The target is a DUF5818 domain-containing protein from Sphingosinicella.

Target sequence: MARRVTDTGLLLRSETGLVLRRDDGGTWQLDAPRSAEALVGRRVRITAWRTGFDRLSVADVTPG

Starting nanobody, numbered sequentially along the chain: QVQLVESGGGLVQAGGSLRLSCAASGSIPGVVDEGWYRQAPGKQRELVATISSNGRTDYADSVKGRFTISRDNAKNTVYLQMNSLKPEDTAVYYCRHWILDGVTIFQYWGQGTQVTVSS

Structure prediction before any mutation:
């Protein structure tokens, strides 16, 4: 099973989808719900499953 | 504009070492992550190592303990020290930078440097 991840950071757009610039440093490439597009440019908290070295499948994205 | 130039590749015997360099031209505001990828003939490009702006590093399992990524901010250069090289490390090695501009993150790739490890 993929590992569960909860993380925070700045939600950004890239050529290939959404990215989280982590508060702890580094980035996650996100497979996220379409609704998350509305939060680009804002700080968010995510709950996700790790699906690759730097990739998450996002279950939930909330401001904050 | 950002241009990335890899160097340091070459032919080396198994068990040997190489140090790859990825030099960035000009100032690079907004670097978030930098990394090394490799692509062997007939295979997909794979991630080798990453280094974040705060210095956190991560490695693919196949290279842990043998490869070390590092950065010299004064030279705008990222390095990959490759020790205990094996024939399966043979590939074209690419550096990649993630650059933040506004709310968009851009990726930039170098042209690659060939590493060939002979038995």
């Amino acid at each position: 099973m993929a590992r569960r991840v909860t993380d925070t950071g700045l939600l950004l757009r890239s050529e290939t989808g959404l990215v989280l610039r982590r508060d702890d440093g580094g980035t996650w490439q996100l497979d996220a719900p379409r609704s998350a597009e509305a939060l680009v440019g804002r700080r968010v908290r995510i709950t996700a499953w790790r699906t690759g070295f730097d990739r998450l499948s996002v279950a939930d994205v909330t401001p904050g | 504009q950002v241009q990335l130039v890899e160097s340091g590749g070459g032919l080396v015997q198994a068990g040997g070492s190489l140090r790859l360099s990825c030099a960035a031209s000009g100032s690079i505001p907004g670097v978030v992550d930098e990394g090394w990828y490799r692509q062997a003939p007939g295979k997909q490009r794979e991630l080798v190592a990453t280094i974040s702006s705060n210095g956190r590093t991560d490695y693919a399992d196949s290279v842990k303990g043998r490869f070390t990524i590092s950065r010299d901010n004064a030279k705008n250069t990222v390095y990959l020290q490759m020790n205990s090289l094996k024939p399966e490390d043979t590939a074209v090695y690419y550096c990649r930078h993630w650059i933040l501009d506004g709310v968009t993150i851009f990726q930039y790739w170098g042209q690659g440097t060939q590493v060939t490890v002979s038995s």

Every structure here is a computed model, and every binding outcome is a prediction drawn from those models rather than a measurement.

The first round tries N54Y in CDR2, and against the starting design the variant roughly ties on predicted affinity. The binder's N54 only grazes target D24 and G25, so there is probably little to lose. The tyrosine cannot be placed reliably, and the starting design remains the running best.

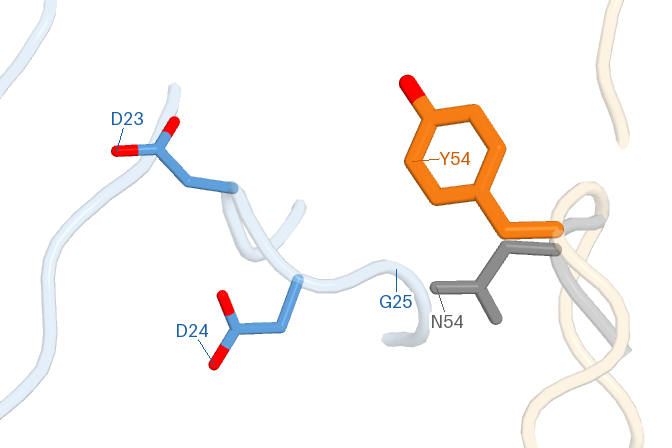
N54Y beside target D23, D24 and G25, with the old side chain in gray, the new one in orange and target residues in blue. The close-ups each come from a single predicted structure, whose polar contacts are dashed; only those that persist from model to model count as bonds in the text.

Round two combines D33H in CDR1 with G102S and T104V in CDR3, and modelling places the variant below the running best. Of the three original residues, only D33 has a real job, lying against target G26 and T27 and hydrogen bonding to the latter's side chain and backbone. Losing that carboxylate is a plausible cause, but with three mutations and an uncertain pose we cannot be sure.

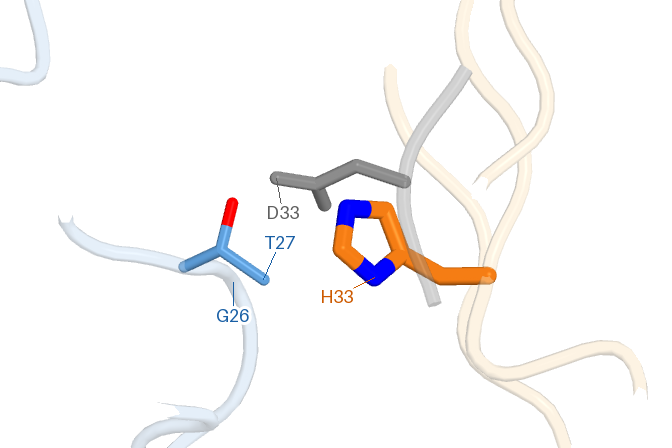
D33H with target G26 and T27.

In the D33E, Q107F variant, the predicted interaction is greatly strengthened. The longer E33 still meets target G26 and hydrogen bonds to T27, though the bond to its backbone goes. In CDR3, Q107 merely brushed target E15, whereas F107 lies across the S14, E15 and T16 loop. Binder W98 meanwhile leaves target Q29, and binder I105 leaves S14. The ring's broad contact is an appealing explanation, but the two mutations are not separated, and both go into the new running best.

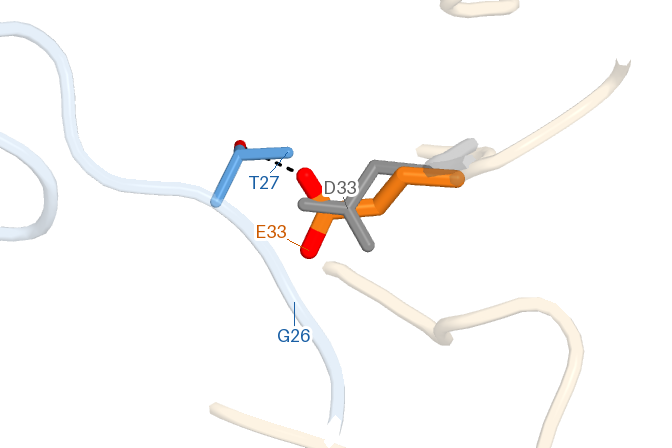
D33E with target G26 and T27.

Next come V32I and S52E, predicted together to be strongly affinity-reducing. The binder's V32 rests on target R21, and its S52 on target G25. The variant has no dependable pose to inspect, although a long, charged glutamate may be hard to fit where a serine sits close against a glycine.

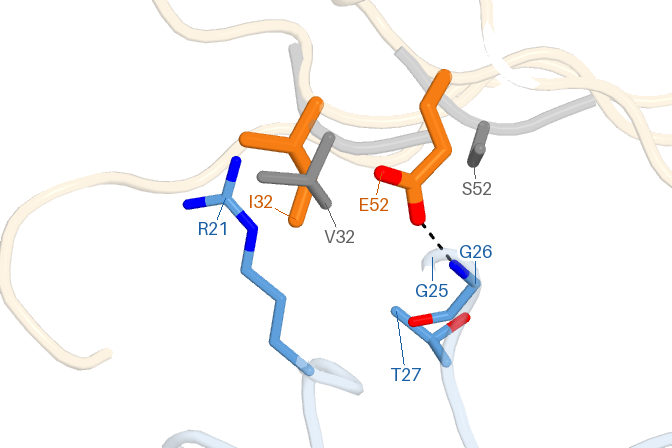
S52E and V32I with target R21, G25, G26 and T27.

Introduced into the running best, F107R produces a large loss in predicted binding. Arginine might seem a natural partner for target E15, but the model no longer settles on a pose. I infer that the S14 to T16 loop is better served by a flat, nonpolar ring than by a flexible, charged side chain.

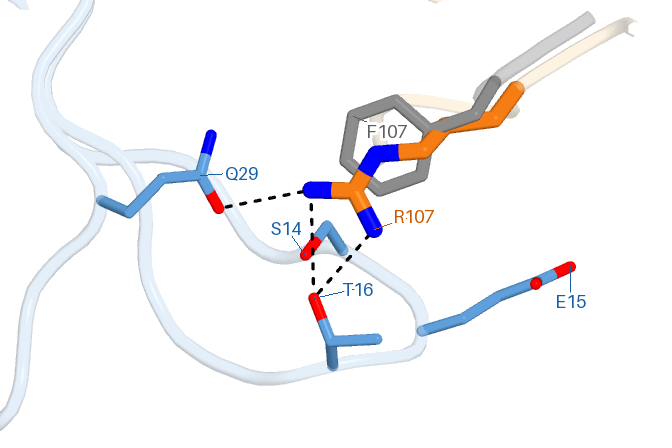
F107R with target S14, E15, T16 and Q29.

With R56E in CDR2, predicted binding worsens sharply. The binder's R56 sits near target R22, so reversing the charge ought to relieve a repulsion. But R56 also lies against target G25 and hydrogen bonds to its backbone, while E56 only skims target D24, another acid. The contact with G25 seems to be worth more than the repulsion costs.

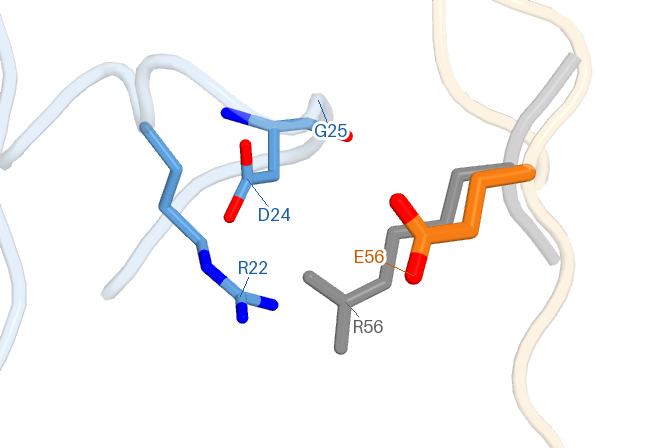
R56E with target R22, D24 and G25.

Against the running best, the S53R, R56L, Y59F variant loses on predicted affinity. Binder positions 53 and 59 stay marginal, near target R21 and F53 respectively. L56 gives up target G25 for D24, and binder N54 gains a hydrogen bond to the D24 backbone, while binder E33 comes off target G26. Losing R56 may again be the trouble, though it is not isolated here.

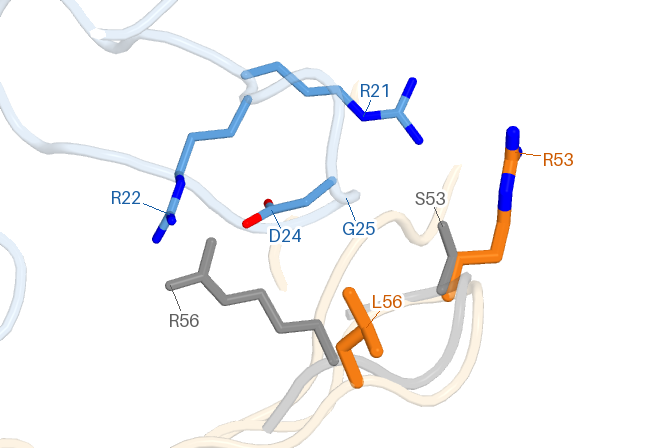
R56L and S53R with target R21, R22, D24 and G25.

Modelling V32R, Y59R and V103D together places the variant far below the running best. Neither new arginine holds a steady contact, and R32 may be repelled by target R21, where the valine used to rest. In CDR3, D103 keeps the backbone hydrogen bond to target R13 and still touches V40, but loses G41. Binder E33 also lets go of target G26 and T27, and new contacts from binder W98 and I105 evidently do not compensate.

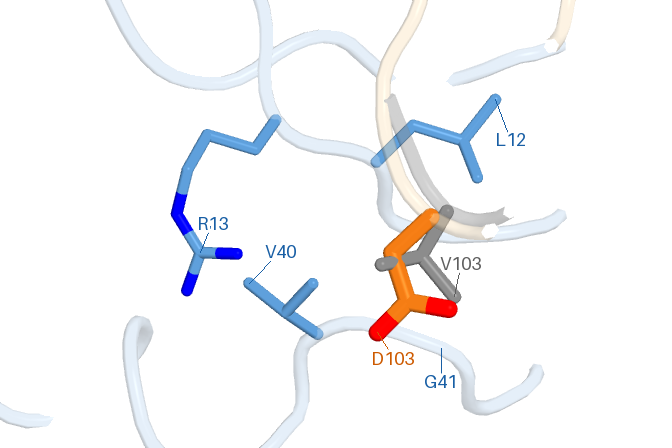
V103D with target L12, R13, V40 and G41.

In the S52A, I105V variant, the predicted interaction is greatly weakened. A52 sits on target G25 as the serine did. V105 in CDR3 keeps both the contact with target L12 and the backbone hydrogen bond to R13, and adds S14, while binder W98 picks up target T27. These contacts do not explain the loss.

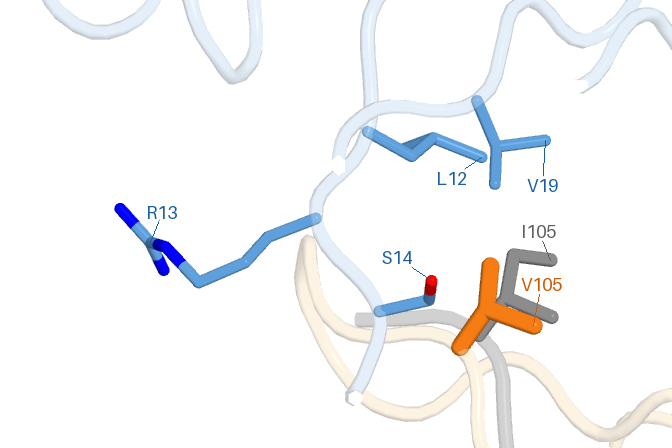
I105V with target L12, R13, S14 and V19.

The tenth round brings N54E, Y59M and I105W, a set predicted to be strongly affinity-reducing. No reliable pose emerges. Binder positions 54 and 59 had hardly any contact, but I105 lies on target L12 with its backbone paired to R13. A tryptophan could be too bulky to allow that pairing, and E54 would also bring an acid near target D24.

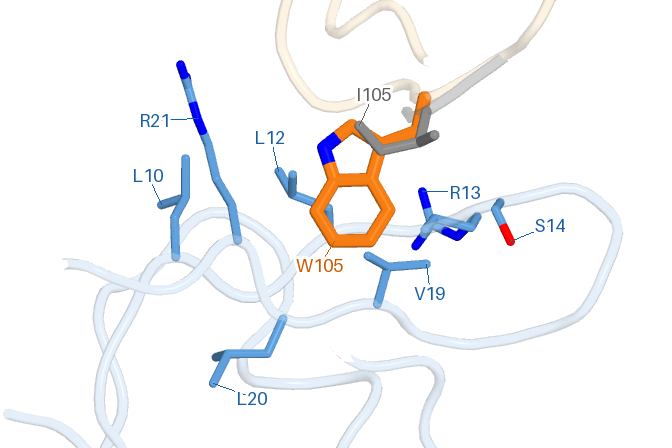
I105W, laid onto the earlier design's pose, with target L12, R13, S14, V19 and R21.

Introduced together, E33K, R56L and T104V produce a large loss in predicted binding. K33 looks respectable, keeping the hydrogen bond to target T27 and forming a salt bridge with target D54, though it leaves G26. L56 loses target G25 and only grazes D24, and binder position 104 stays peripheral. A new salt bridge is clearly no guarantee, but with R56 gone too, we cannot blame the lysine alone.

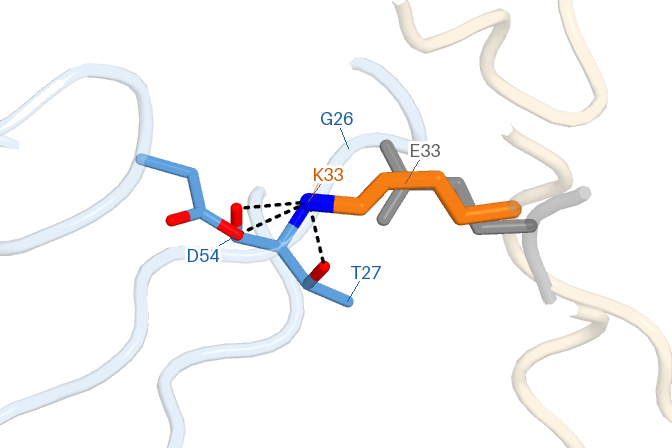
E33K with target G26, T27 and D54.

With R56F on its own, predicted binding falls steeply. The ring settles against target D24, abandoning G25, and has no side-chain donor for a backbone hydrogen bond. Acidic, aliphatic and aromatic replacements have now all lost G25, which suggests that arginine's reach and polar tip suit this spot.

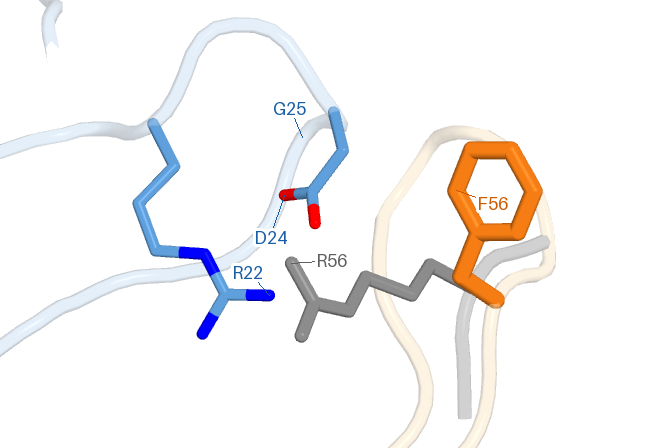
R56F with target R22, D24 and G25.

Against the running best, the F107N variant loses heavily on predicted affinity. A small amide offers much less surface to target S14, E15 and T16, and the pose becomes uncertain. Together with F107R, this argues that the phenylalanine is an important part of the interface.

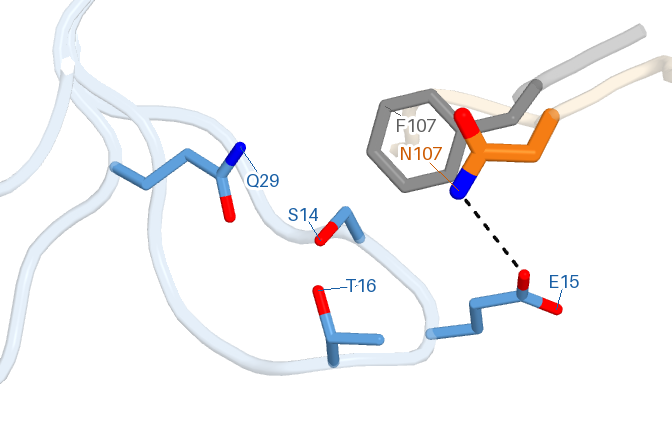
F107N with target S14, E15, T16 and Q29.

Modelling S52H, D58M and Y59L, all in CDR2, puts the variant far below the running best. H52 leaves target G25 and only brushes R21. D58 rested against target F53, but neither M58 nor L59 finds a steady partner. Binder E33 also loses its packing against target T27 as binder W98 moves onto it. My reading is that larger residues disturb the close fit of CDR2, though their effects cannot be separated.

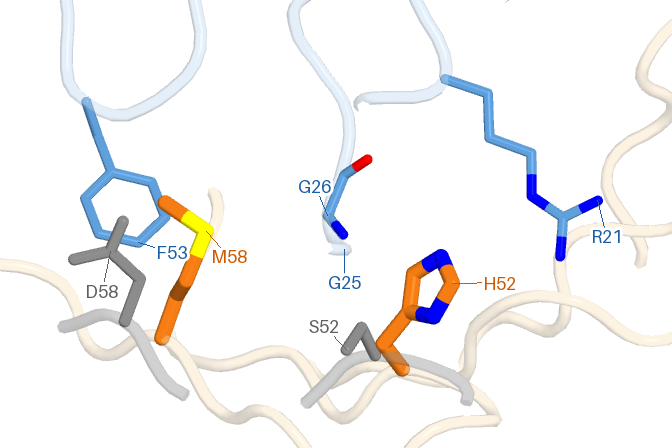
S52H and D58M with target R21, G25, G26 and F53.

In the V32I variant, the predicted interaction is strengthened. Isoleucine rests on target R21 just as valine did, and its extra carbon presumably covers more of the arginine's aliphatic stem. This also points to S52E as the likely problem in round four. V32I joins the running best.

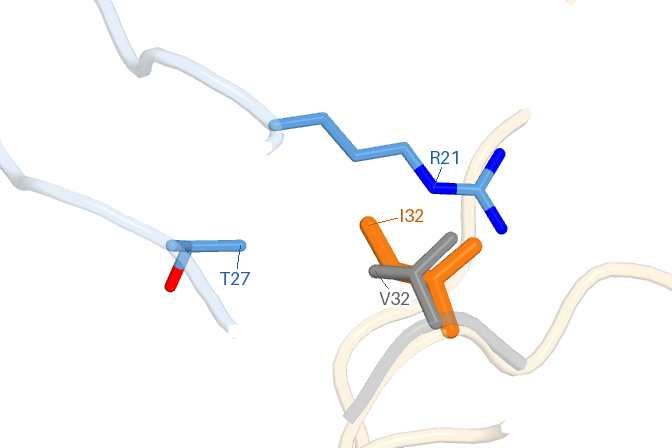
V32I with target R21 and T27.

D58H is predicted to be strongly affinity-reducing. The binder's aspartate sat firmly against target F53, while histidine makes only glancing contacts with R22, G25, G26 and F53. Nearby, binder R56 shifts from target R22 toward the D24 backbone, and farther off, binder F107 loses target T16. The compact acid may help seat the whole binder.

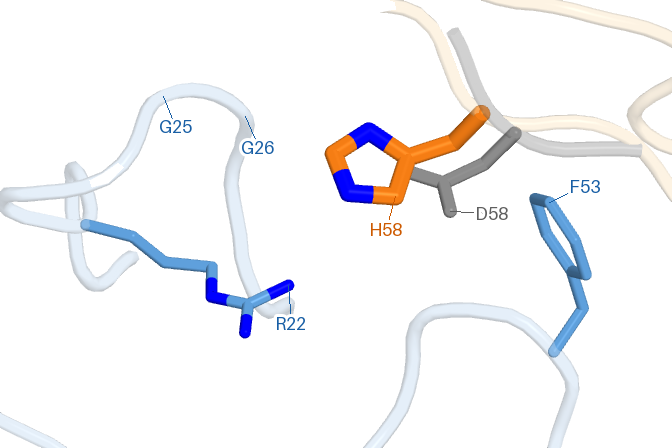
D58H with target R22, G25, G26 and F53.

Added to the running best, I32M, T50Y and Y59W produce a large loss in predicted binding. M32 keeps target R21 and reaches L12, Y50 finds target G26 where threonine had no steady partner, and W59 remains at the edge of target F53. Binder S52 and S53 even gain hydrogen bonds, to target G25 and R21 respectively. The interface looks richer, so the contacts do not account for the outcome.

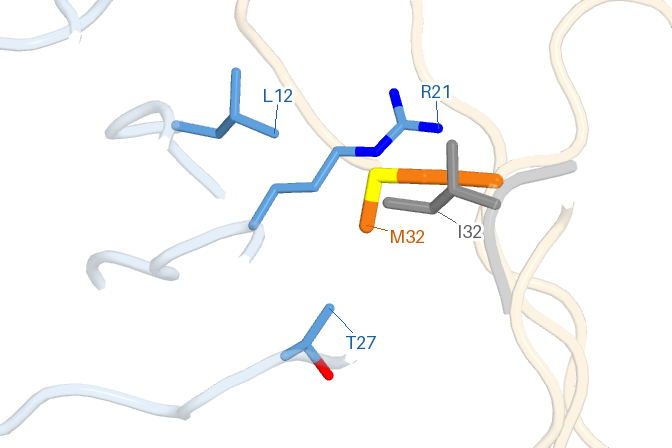
I32M with target L12, R21 and T27.

With S52A, S53D and I105V, predicted binding improves. A52 stays on target G25, and V105 retains target L12, V19 and the backbone bond to R13. The binder's S53 only grazed target R21, but D53 forms a salt bridge with it, and binder N54 gains a hydrogen bond to the target's D24 backbone. Since S52A and I105V fared badly as a pair in round nine, the salt bridge is the likeliest source of the gain, although that pair was tested before I32 was present. All three are carried forward.

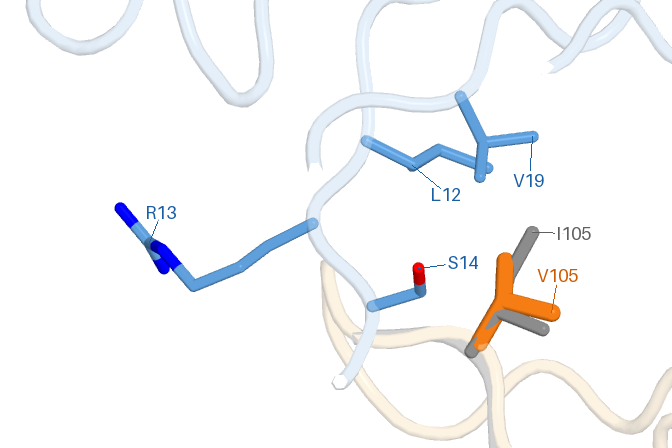
I105V with target L12, R13, S14 and V19.

Against the running best, the W98R, V105E, F107S variant loses heavily on predicted affinity. In CDR3, W98 lay against target T27 and hydrogen bonded to it, whereas R98 only skims V19, T27 and Q29. E105 keeps the backbone bond to target R13 but trades L12 and V19 for a hydrogen bond and contact with S14, and S107 holds nothing steadily. Stripping so much nonpolar surface from CDR3 probably explains the loss.

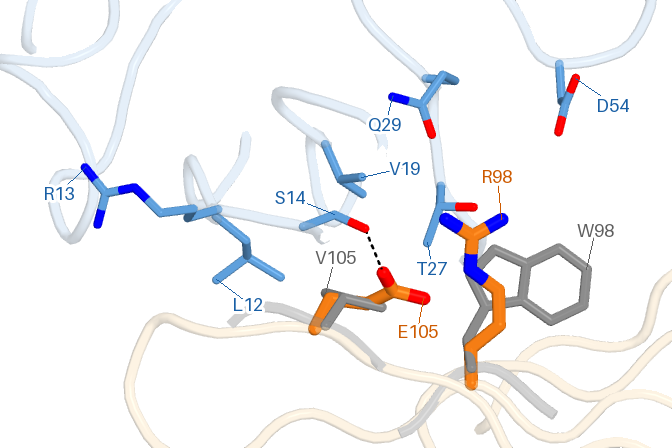
V105E and W98R with target L12, R13, S14, V19, T27 and Q29.

The best design overall is the one from round eighteen, carrying V32I, D33E, S52A, S53D, I105V and Q107F. It has a confidently modelled interface and is predicted to bind far better than the start.

Final sequence: QVQLVESGGGLVQAGGSLRLSCAASGSIPGVIEEGWYRQAPGKQRELVATIADNGRTDYADSVKGRFTISRDNAKNTVYLQMNSLKPEDTAVYYCRHWILDGVTVFFYWGQGTQVTVSS

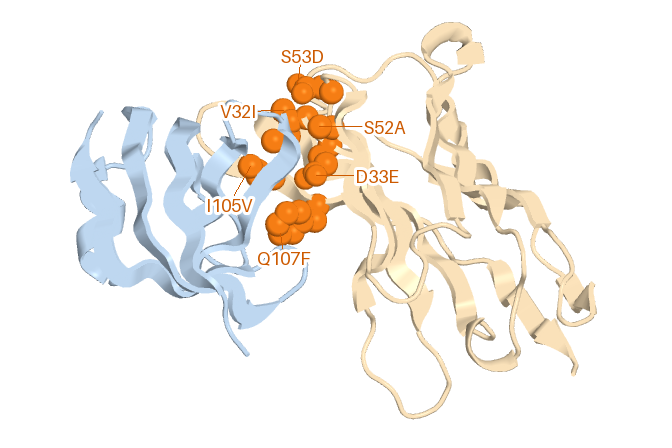
The final complex, with the target in pale blue, the binder in pale orange and the side chains that differ from the start as orange spheres.

For this target, the predictions favor a CDR3 that pairs its backbone with target R13 through binder positions 103 and 105, and covers target L12, V19, V40 and G41 with the modest aliphatic side chains L100, V103 and V105. They favor phenylalanine at binder 107, across the target's S14 to T16 loop, and the binder's E33 and W98 both hydrogen bonding to target T27. Target R21 appears best met by isoleucine at binder 32 and an acid at binder 53. In CDR2, the models prefer a small residue at 52 and arginine at 56 against target G25, with aspartate at 58 joining framework L47 and A60 around target F53.

The predictions argue against replacing binder R56, D58 or F107, even where a swap promises better charge pairing. With less certainty, because those mutations came in groups, they also disfavor bulk at binder 52 or 105, positive charge facing target R21, and charged residues on the nonpolar face of CDR3.